The target was a putative transcriptional regulator from bacteria. The site covered by the starting binder, a minibinder of three helices, took in the target's positively charged N-terminal stretch and a largely hydrophobic patch on its helical body. All structures and binding effects described here came from computation, and none was measured in an experiment.

Target sequence: MNHPKGRWRAEMPKRRDTVEQDNDDKPVAAERLIFAKNFRKARIAAKLSQRDVRDKTGFAQSWVSEIETGKMAITIDNMAKLAHCVDVPLWQLLVPS

Starting binder: SEEEIKKLIKELDEVIKKIFFLKTIASLSEDEEAITLINAFDDYVDAFDSSENLSEEALKEFLSLMKIFEKELKKRAIKVLEEELAQ

Modelled complex:
């Protein structure tokens, strides 16, 4: 099976900048790292402890801690549950910084 | 397996084709969320293509991620079209 480079990014429309962007060509981190950082920020903004997340979701506090490091695998379904817990749409937690 | 990988790639091709269509419509919006969604999608596609990681697990994860962008861009494309039809 042959999978040439660039299979899905051919002929992308011209990028429009947001107000604050975009000075360099940093590689995009894996979605796990992006989610981990954004979820931690959203949790703190919601004034929730990791134990509060456990109480709302049933996920162990230690598992929540590991997810926030970005080193542990997490499914999209579980990301959605965490996003609901902090009252932020999942897609927003997946926006690269 | 090789057959499951081919199936996932075919699904990805179809989803991404839909996203390009929806993105073209949604790009008519000056809404900051639409711009953010479009830029994030472009970044994720570029990163995944560059990784060359076509394992079954990576394809499943990427497909799930692409379906999130399809859903969000569809909402905004519909809004754009509704506004055009109301003129």
């Amino acid at each position: 099976m042959n999978h040439p480079k660039g299979r899905w990014r051919a002929e992308m429309p011209k990028r429009r900048d947001t107000v604050e962007q975009d000075n360099d060509d940093k590689p995009v981190a894996a979605e796990r790292l992006i989610f981990a950082k954004n979820f931690r920020k959203a949790r703190i903004a919601a004034k929730l402890s990791q134990r509060d997340v456990r109480d709302k979701t049933g996920f162990a506090q230690s598992w929540v801690s590991e997810i926030e490091t970005g080193k542990m695998a997490i499914t999209i379904d579980n990301m959605a549950k965490l996003a609901h817990c902090v009252d932020v749409p999942l897609w927003q937690l997946l926006v690269p910084s | 397996s090789e057959e499951e990988i081919k199936k996932l790639i075919k699904e990805l091709d179809e989803v991404i084709k839909k996203i390009f269509f929806l993105k073209t419509i949604a790009s008519l919006s000056e809404d900051e969320e639409a711009i953010t969604l479009i830029n994030a999608f472009d970044d994720y596609v570029d990163a995944f293509d560059s990784s060359e990681n076509l394992s079954e697990e990576a394809l499943k994860e990427f497909l799930s991620l692409m379906k999130i962008f399809e859903k969000e861009l569809k909402k905004r494309a519909i809004k754009v079209l509704e506004e055009e039809l109301a003129q």

On the starting binder's second helix, Asp43 and Asp46 formed salt bridges with target Arg15 and Arg9, while Tyr44 lay against target Val28, Glu31, Ile34, Leu94 and Pro96. All mutations were made in the binder, each mutant being built on the running best and compared with it.

The first mutant, Ala40Trp with Leu65Glu, had much lower predicted affinity and could not be placed reliably. Ala40 had grazed target Pro96, and Leu65 target Glu31 and Leu94. The indole may have been too bulky, or the new carboxylate repelled by that glutamate.

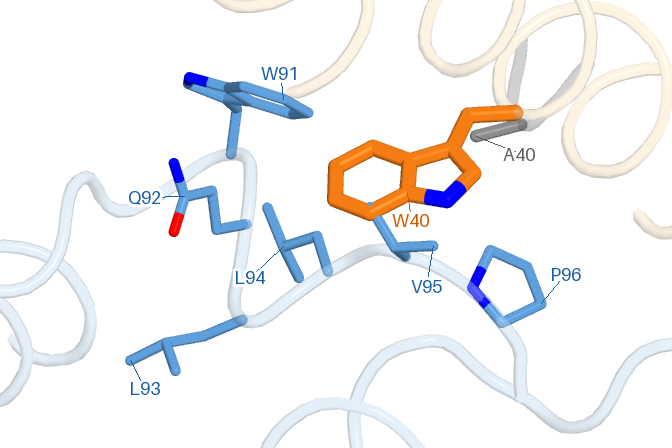
Ala40Trp overlaid on the earlier pose near target Val95 and Pro96, with the old side chain gray, the new one orange and target residues blue. Each close-up shows one of several predicted models, with close polar atoms joined by dashes; the description keeps to bonds found in a majority of the models.

Glu33Asp, Tyr44His and Glu52Asp together lowered predicted affinity. Asp33 still touched target Trp91, but Asp52 lost the salt bridge to target Lys5. His44 kept the hydrogen bond to the backbone of target Leu94, yet packed only against target Glu31, suggesting that the smaller, more polar ring covered the patch poorly.

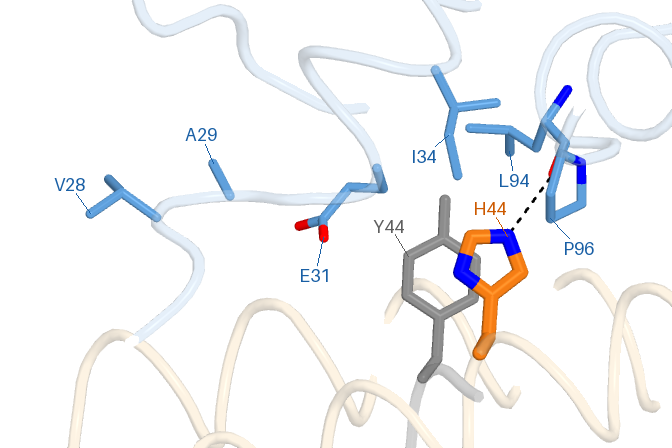
Tyr44His with target Glu31, Ile34, Leu94 and Pro96.

With Glu32Asp, Ala40Lys and Asp42Leu, predicted affinity fell steeply and no dependable pose emerged. Glu32 had brushed target Thr18 and Val19, and Asp42 had rested on target Met12. Forcing a long, charged lysine in beside target Pro96 was one possible cause.

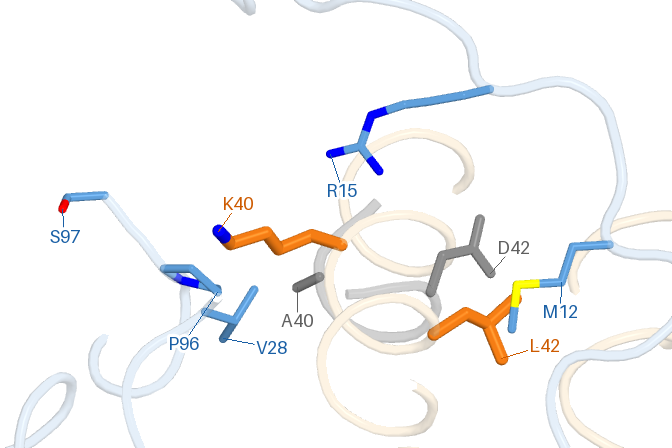
Ala40Lys and Asp42Leu overlaid on the earlier pose near target Met12, Arg15 and Pro96.

Predicted affinity was also far lower for Glu33Met, Thr36His and Leu54Met, whose placement was uncertain. The original residues had packed against target Trp91, against Val95, and against His3 and Trp8, respectively, so the loss could not be traced to one place.

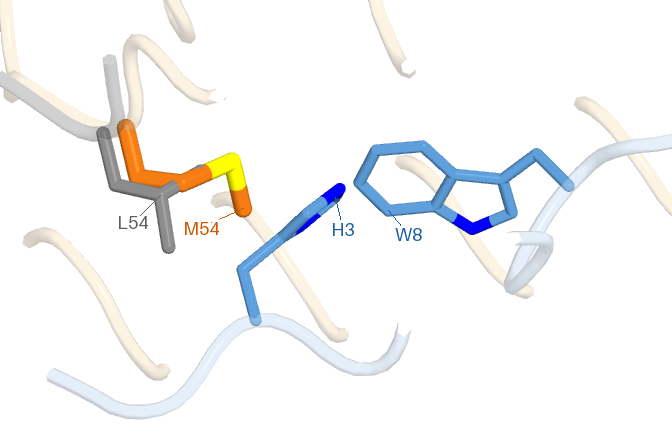
Leu54Met with target His3 and Trp8.

Asp46Glu with Glu61Arg raised predicted affinity, and this mutant became the running best. Glu46 preserved the salt bridge to target Arg9. On the third helix, Glu61 had sat close to the like charge of target Glu31. Arg61 instead formed a salt bridge with it, packed against target Ile76 and hydrogen-bonded to the backbone of target Ile74. Turning repulsion into attraction probably supplied the gain, although it was not tested alone.

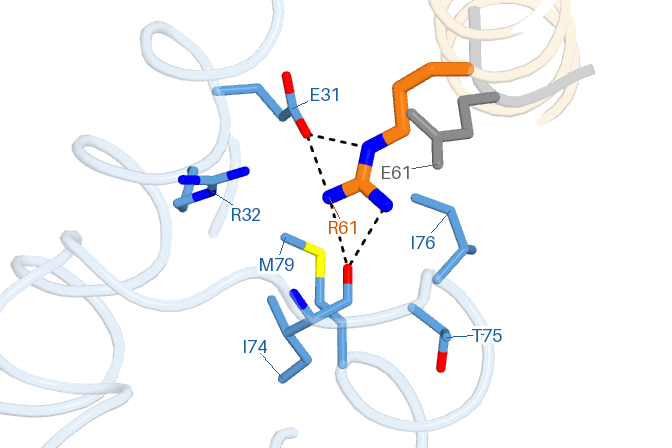
Glu61Arg with target Glu31, Ile74 and Ile76.

Ile16Met and Ile68Val left predicted affinity about level and were not kept. Met16 lay against target Trp8 as the isoleucine had, while Val68 retained target Trp91 and also touched Leu90. Both exchanges preserved hydrophobic character.

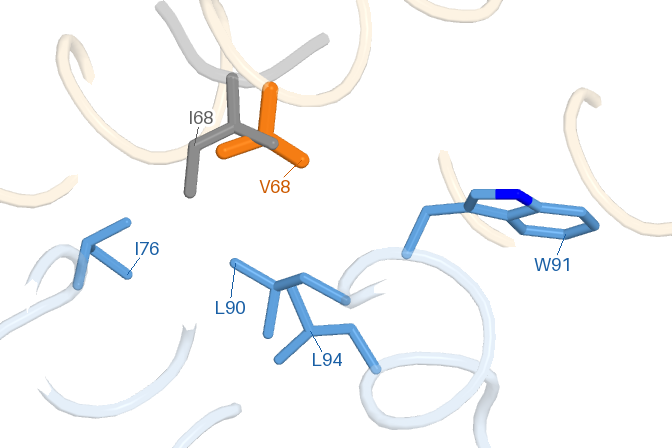
Ile68Val with target Leu90 and Trp91.

The combination of Ala47Gln, Asp49Glu and Leu54Glu gave much lower predicted affinity. Gln47 barely reached target Ala30 and Ile34. Glu49 made further hydrogen bonds to the target's N-terminal backbone but lacked the aspartate's salt bridge to target Arg9, and Glu54 gave up the packing on target His3. Binder Asp43 also lost its salt bridge to target Arg15, so the hold on this stretch may have weakened overall.

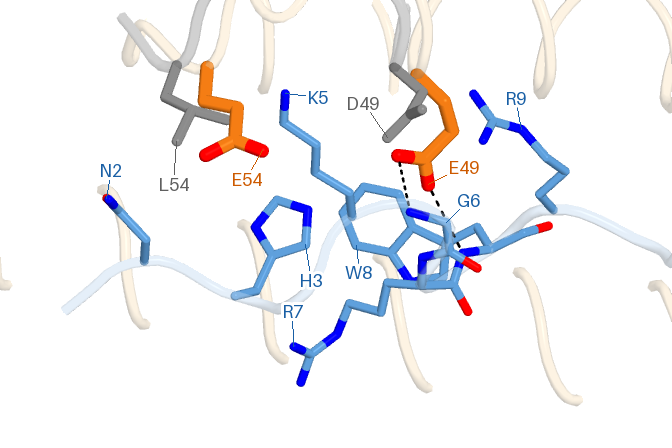
Asp49Glu and Leu54Glu with target His3, Gly6, Trp8 and Arg9.

Pairing Asp49Glu with Arg76Val sharply reduced predicted affinity and left the pose unresolved. Binder Arg76 had only skimmed target Trp91, whereas Asp49 had bonded to target Gly6 and Arg9. Disturbing those bonds may have mattered in this pose, though valine also suits a helix less well than arginine.

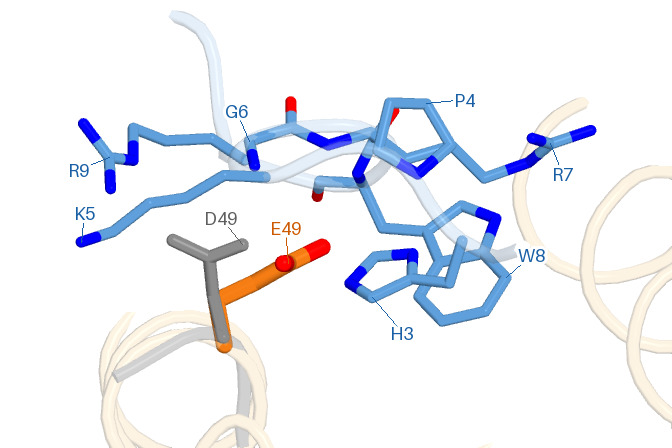
Asp49Glu overlaid on the earlier pose near target Lys5, Gly6 and Arg9.

For Ile9Lys, Ile16Met and Asp43Tyr, predicted affinity was higher, and all were carried forward. Met16 stayed on target Trp8, but Lys9 abandoned the isoleucine's contacts with target His3, Arg7 and Trp8. Tyr43 exchanged the salt bridge to target Arg15 for packing on target Ile34 and Pro96, nonpolar surfaces suited to an aromatic ring. The pose shifted, bringing binder Ala40 onto target Val95 and giving binder Glu33 a hydrogen bond to target Gln92. The binder appeared to rely more on the helical body.

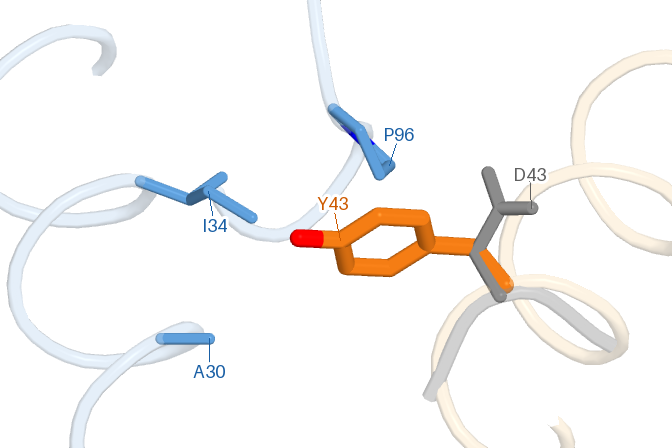
Asp43Tyr with target Ala30, Ile34 and Pro96, the old binder overlaid on the new pose.

Met16Tyr, Phe48Gln and Glu72Val brought a large drop in predicted affinity, with no trustworthy model of the complex. Met16 had contacted target Trp8, Phe48 target Trp8, Arg9 and Pro27, and Glu72 target Trp91. Replacing the phenyl ring with a polar amide may have cost hydrophobic packing.

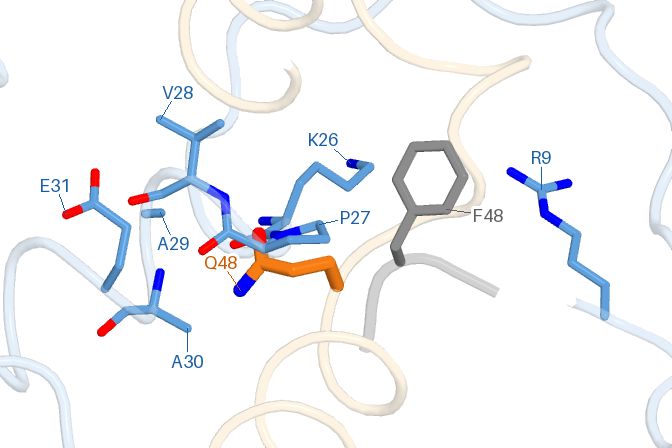
Phe48Gln overlaid on the earlier pose near target Arg9 and Pro27.

Predicted affinity rose with Phe20Asn, Ala47Gln and Asp49Glu, making this mutant the running best. Asn20 and Glu49 had no stable target contacts, their predecessors having touched target Trp8 and Arg9. The pose moved again, and position 47 passed from target Pro27 to Ala30, while binder Tyr44 and Arg61 gained target Ala30 and Ala29, respectively. Ala47Gln and Asp49Glu had appeared in a much poorer mutant, so their effect seemed to depend on the pose and the accompanying mutations.

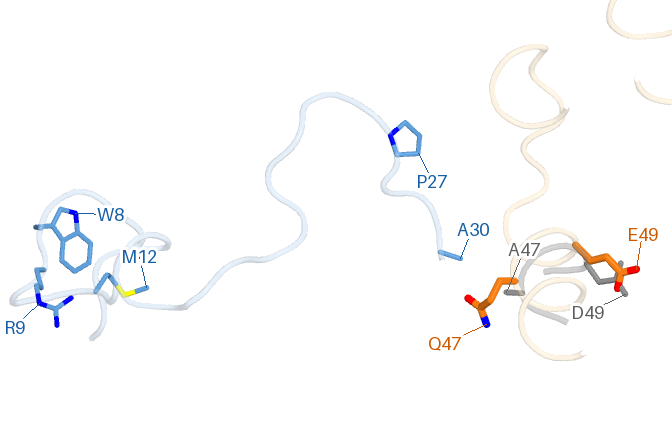
Asp49Glu and Ala47Gln with target Arg9, Pro27 and Ala30.

Ser27Gln, Ser50Glu and Ile68Val made little difference to predicted affinity and were set aside. Positions 27 and 50 had no steady partner before or after, and Val68 packed against target Leu90 and Trp91 just as the isoleucine had.

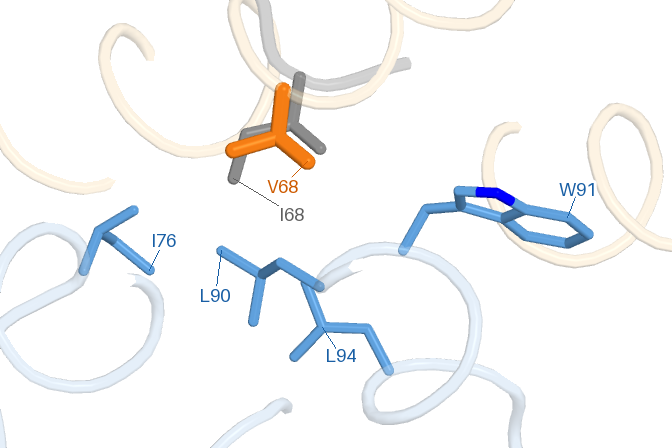
Ile68Val with target Ile76, Leu90 and Trp91.

With Thr36Leu, Leu54Glu and Glu72Pro, predicted affinity was essentially unchanged, and the running best stood. In a shifted pose, Leu36 only grazed target Val95, where the threonine had packed, and Glu54 brushed target Trp8. Pro72 still touched target Trp91 but lost the hydrogen bond to it. A restored salt bridge from binder Asp13 to target Arg7 may have compensated.

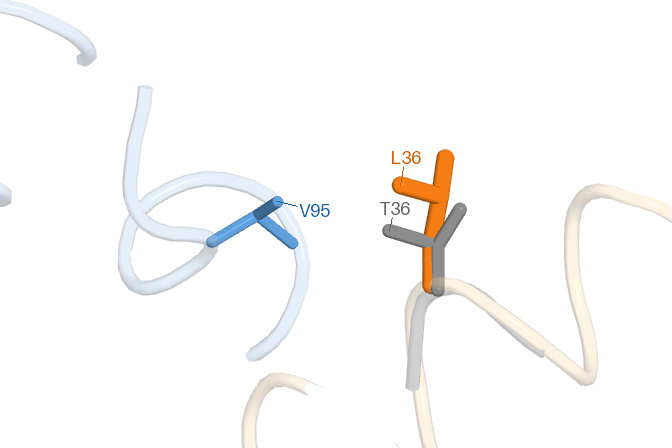
Thr36Leu with target Val95, the old binder overlaid on the new pose.

The mutant carrying Ser27Gln and Asp42Lys had far lower predicted affinity and no convincing pose. Neither position had been in steady contact with the target, so the contacts offered no explanation. The earlier tolerance of Ser27Gln cast suspicion on the charge reversal at position 42.

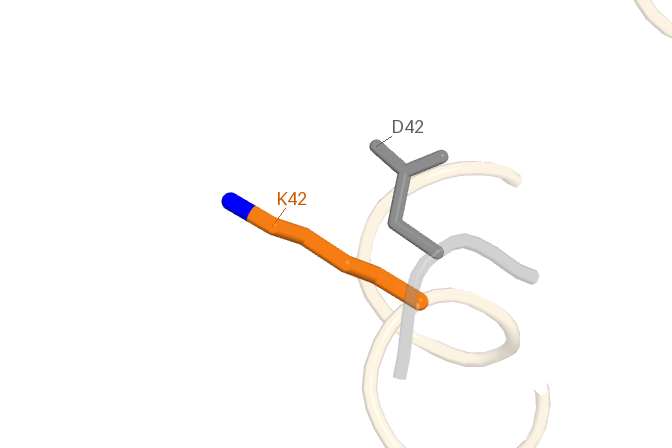
Asp42Lys overlaid on the earlier pose, with no target residue near enough to be drawn.

Leu37Val with Arg61Lys lowered predicted affinity. The pose shifted, though Val37 remained on target Trp91. Lys61 kept the salt bridge to target Glu31 but lost the packing on target Ala29 and the hydrogen bond to the backbone of target Ile74. Arginine's broad guanidinium group can engage several partners at once, which probably added something beyond charge.

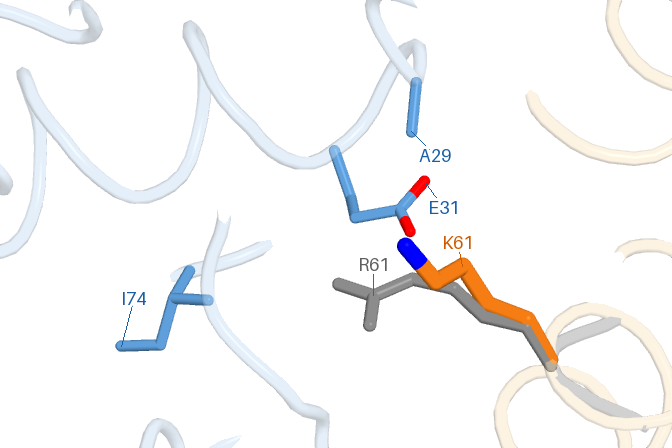
Arg61Lys with target Ala29, Glu31 and Ile74, the old binder overlaid on the new pose.

Glu33Asp, Arg61His and Leu65Arg cut predicted affinity severely, leaving the binder's position in doubt. The shorter aspartate may have missed target Gln92, and histidine, short and mostly neutral, was unlikely to maintain the salt bridge to target Glu31. Arg65 also put a charge where leucine had grazed target Leu94.

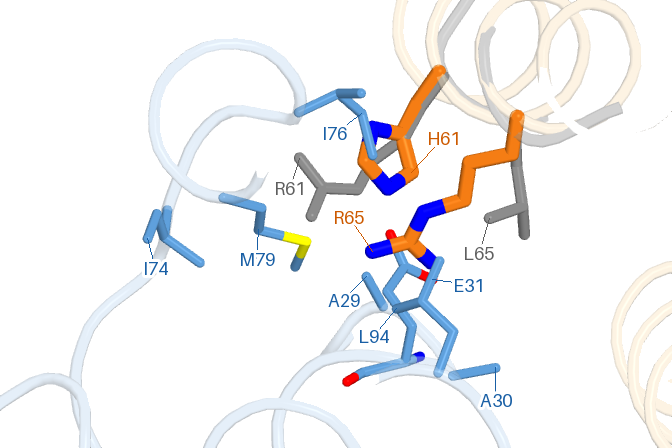
Leu65Arg and Arg61His overlaid on the earlier pose near target Glu31, Ile74 and Leu94.

Predicted affinity was likewise much lower for Glu33Thr with Arg61Tyr, which gave no reliable pose. Threonine lacked the reach that had taken Glu33 to target Trp91 and Gln92, and tyrosine offered target Glu31 no positive charge. Either change could have been responsible.

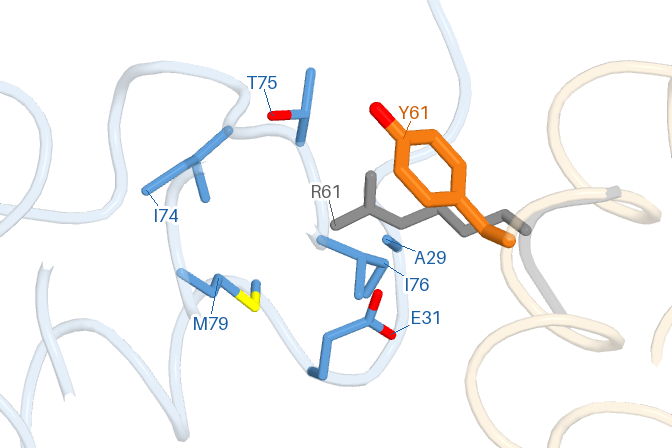
Arg61Tyr overlaid on the earlier pose near target Ala29, Glu31 and Ile74.

With Glu33Asp, Ala40Gly and Ile68Ala, predicted affinity dropped a long way and the complex could not be modelled with confidence. Each side chain shrank, presumably weakening contact with target Gln92, with Val95, and with Leu90 and Trp91, respectively. Valine had sufficed at position 68, but alanine may have been too small, and glycine tends to destabilize helices.

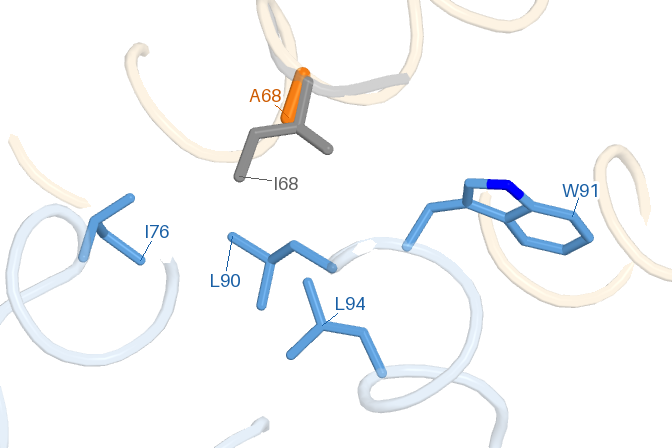
Ile68Ala overlaid on the earlier pose near target Leu90 and Trp91.

Glu33Met, Leu37Phe and Glu72Ala produced far lower predicted affinity and no credible pose. All the original residues had packed around target Trp91. The mutations removed the side chains that hydrogen-bonded to target Gln92 and Trp91, and the phenyl ring may have crowded the indole.

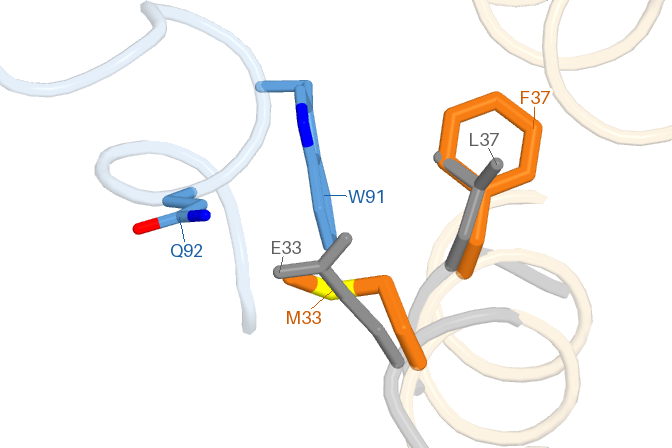
Glu33Met and Leu37Phe overlaid on the earlier pose near target Trp91 and Gln92.

The best design overall therefore carried Ile9Lys, Ile16Met, Phe20Asn, Asp43Tyr, Asp46Glu, Ala47Gln, Asp49Glu and Glu61Arg. Its predicted affinity was far higher than that of the starting binder, and its interface was modelled with confidence.

Final binder: SEEEIKKLKKELDEVMKKINFLKTIASLSEDEEAITLINAFDYYVEQFESSENLSEEALKRFLSLMKIFEKELKKRAIKVLEEELAQ

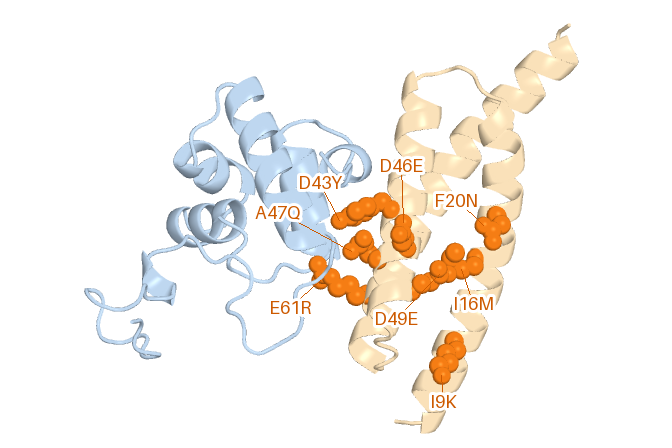
The whole final complex, with the target pale blue, the binder pale orange and the side chains that differ from the start shown as orange spheres.

The predictions favored a binder whose second and third helices gripped the target's helical body, while the original contacts with the N-terminal stretch fell away. Tyrosines at binder positions 43 and 44 covered target Ile34, Leu94 and Pro96, with Gln47 against target Ala30. Arginine was preferred at position 61, where it engaged both target Glu31 and the backbone of Ile74. Around target Trp91, the favored arrangement was leucine at 37, isoleucine or valine at 68, and glutamate at 33 reaching target Gln92. Glu72 added a hydrogen bond that seemed dispensable, and the small Thr36 and Ala40 fitted against target Val95.

Since mutations always came in groups, the cautions were inferences too. The predictions argued against a negative charge facing target Glu31, and against replacing binder Glu33, Ala40 or Arg61. They also disfavored histidine at binder position 44, lysine at 42, a charge at 65 and alanine at 68.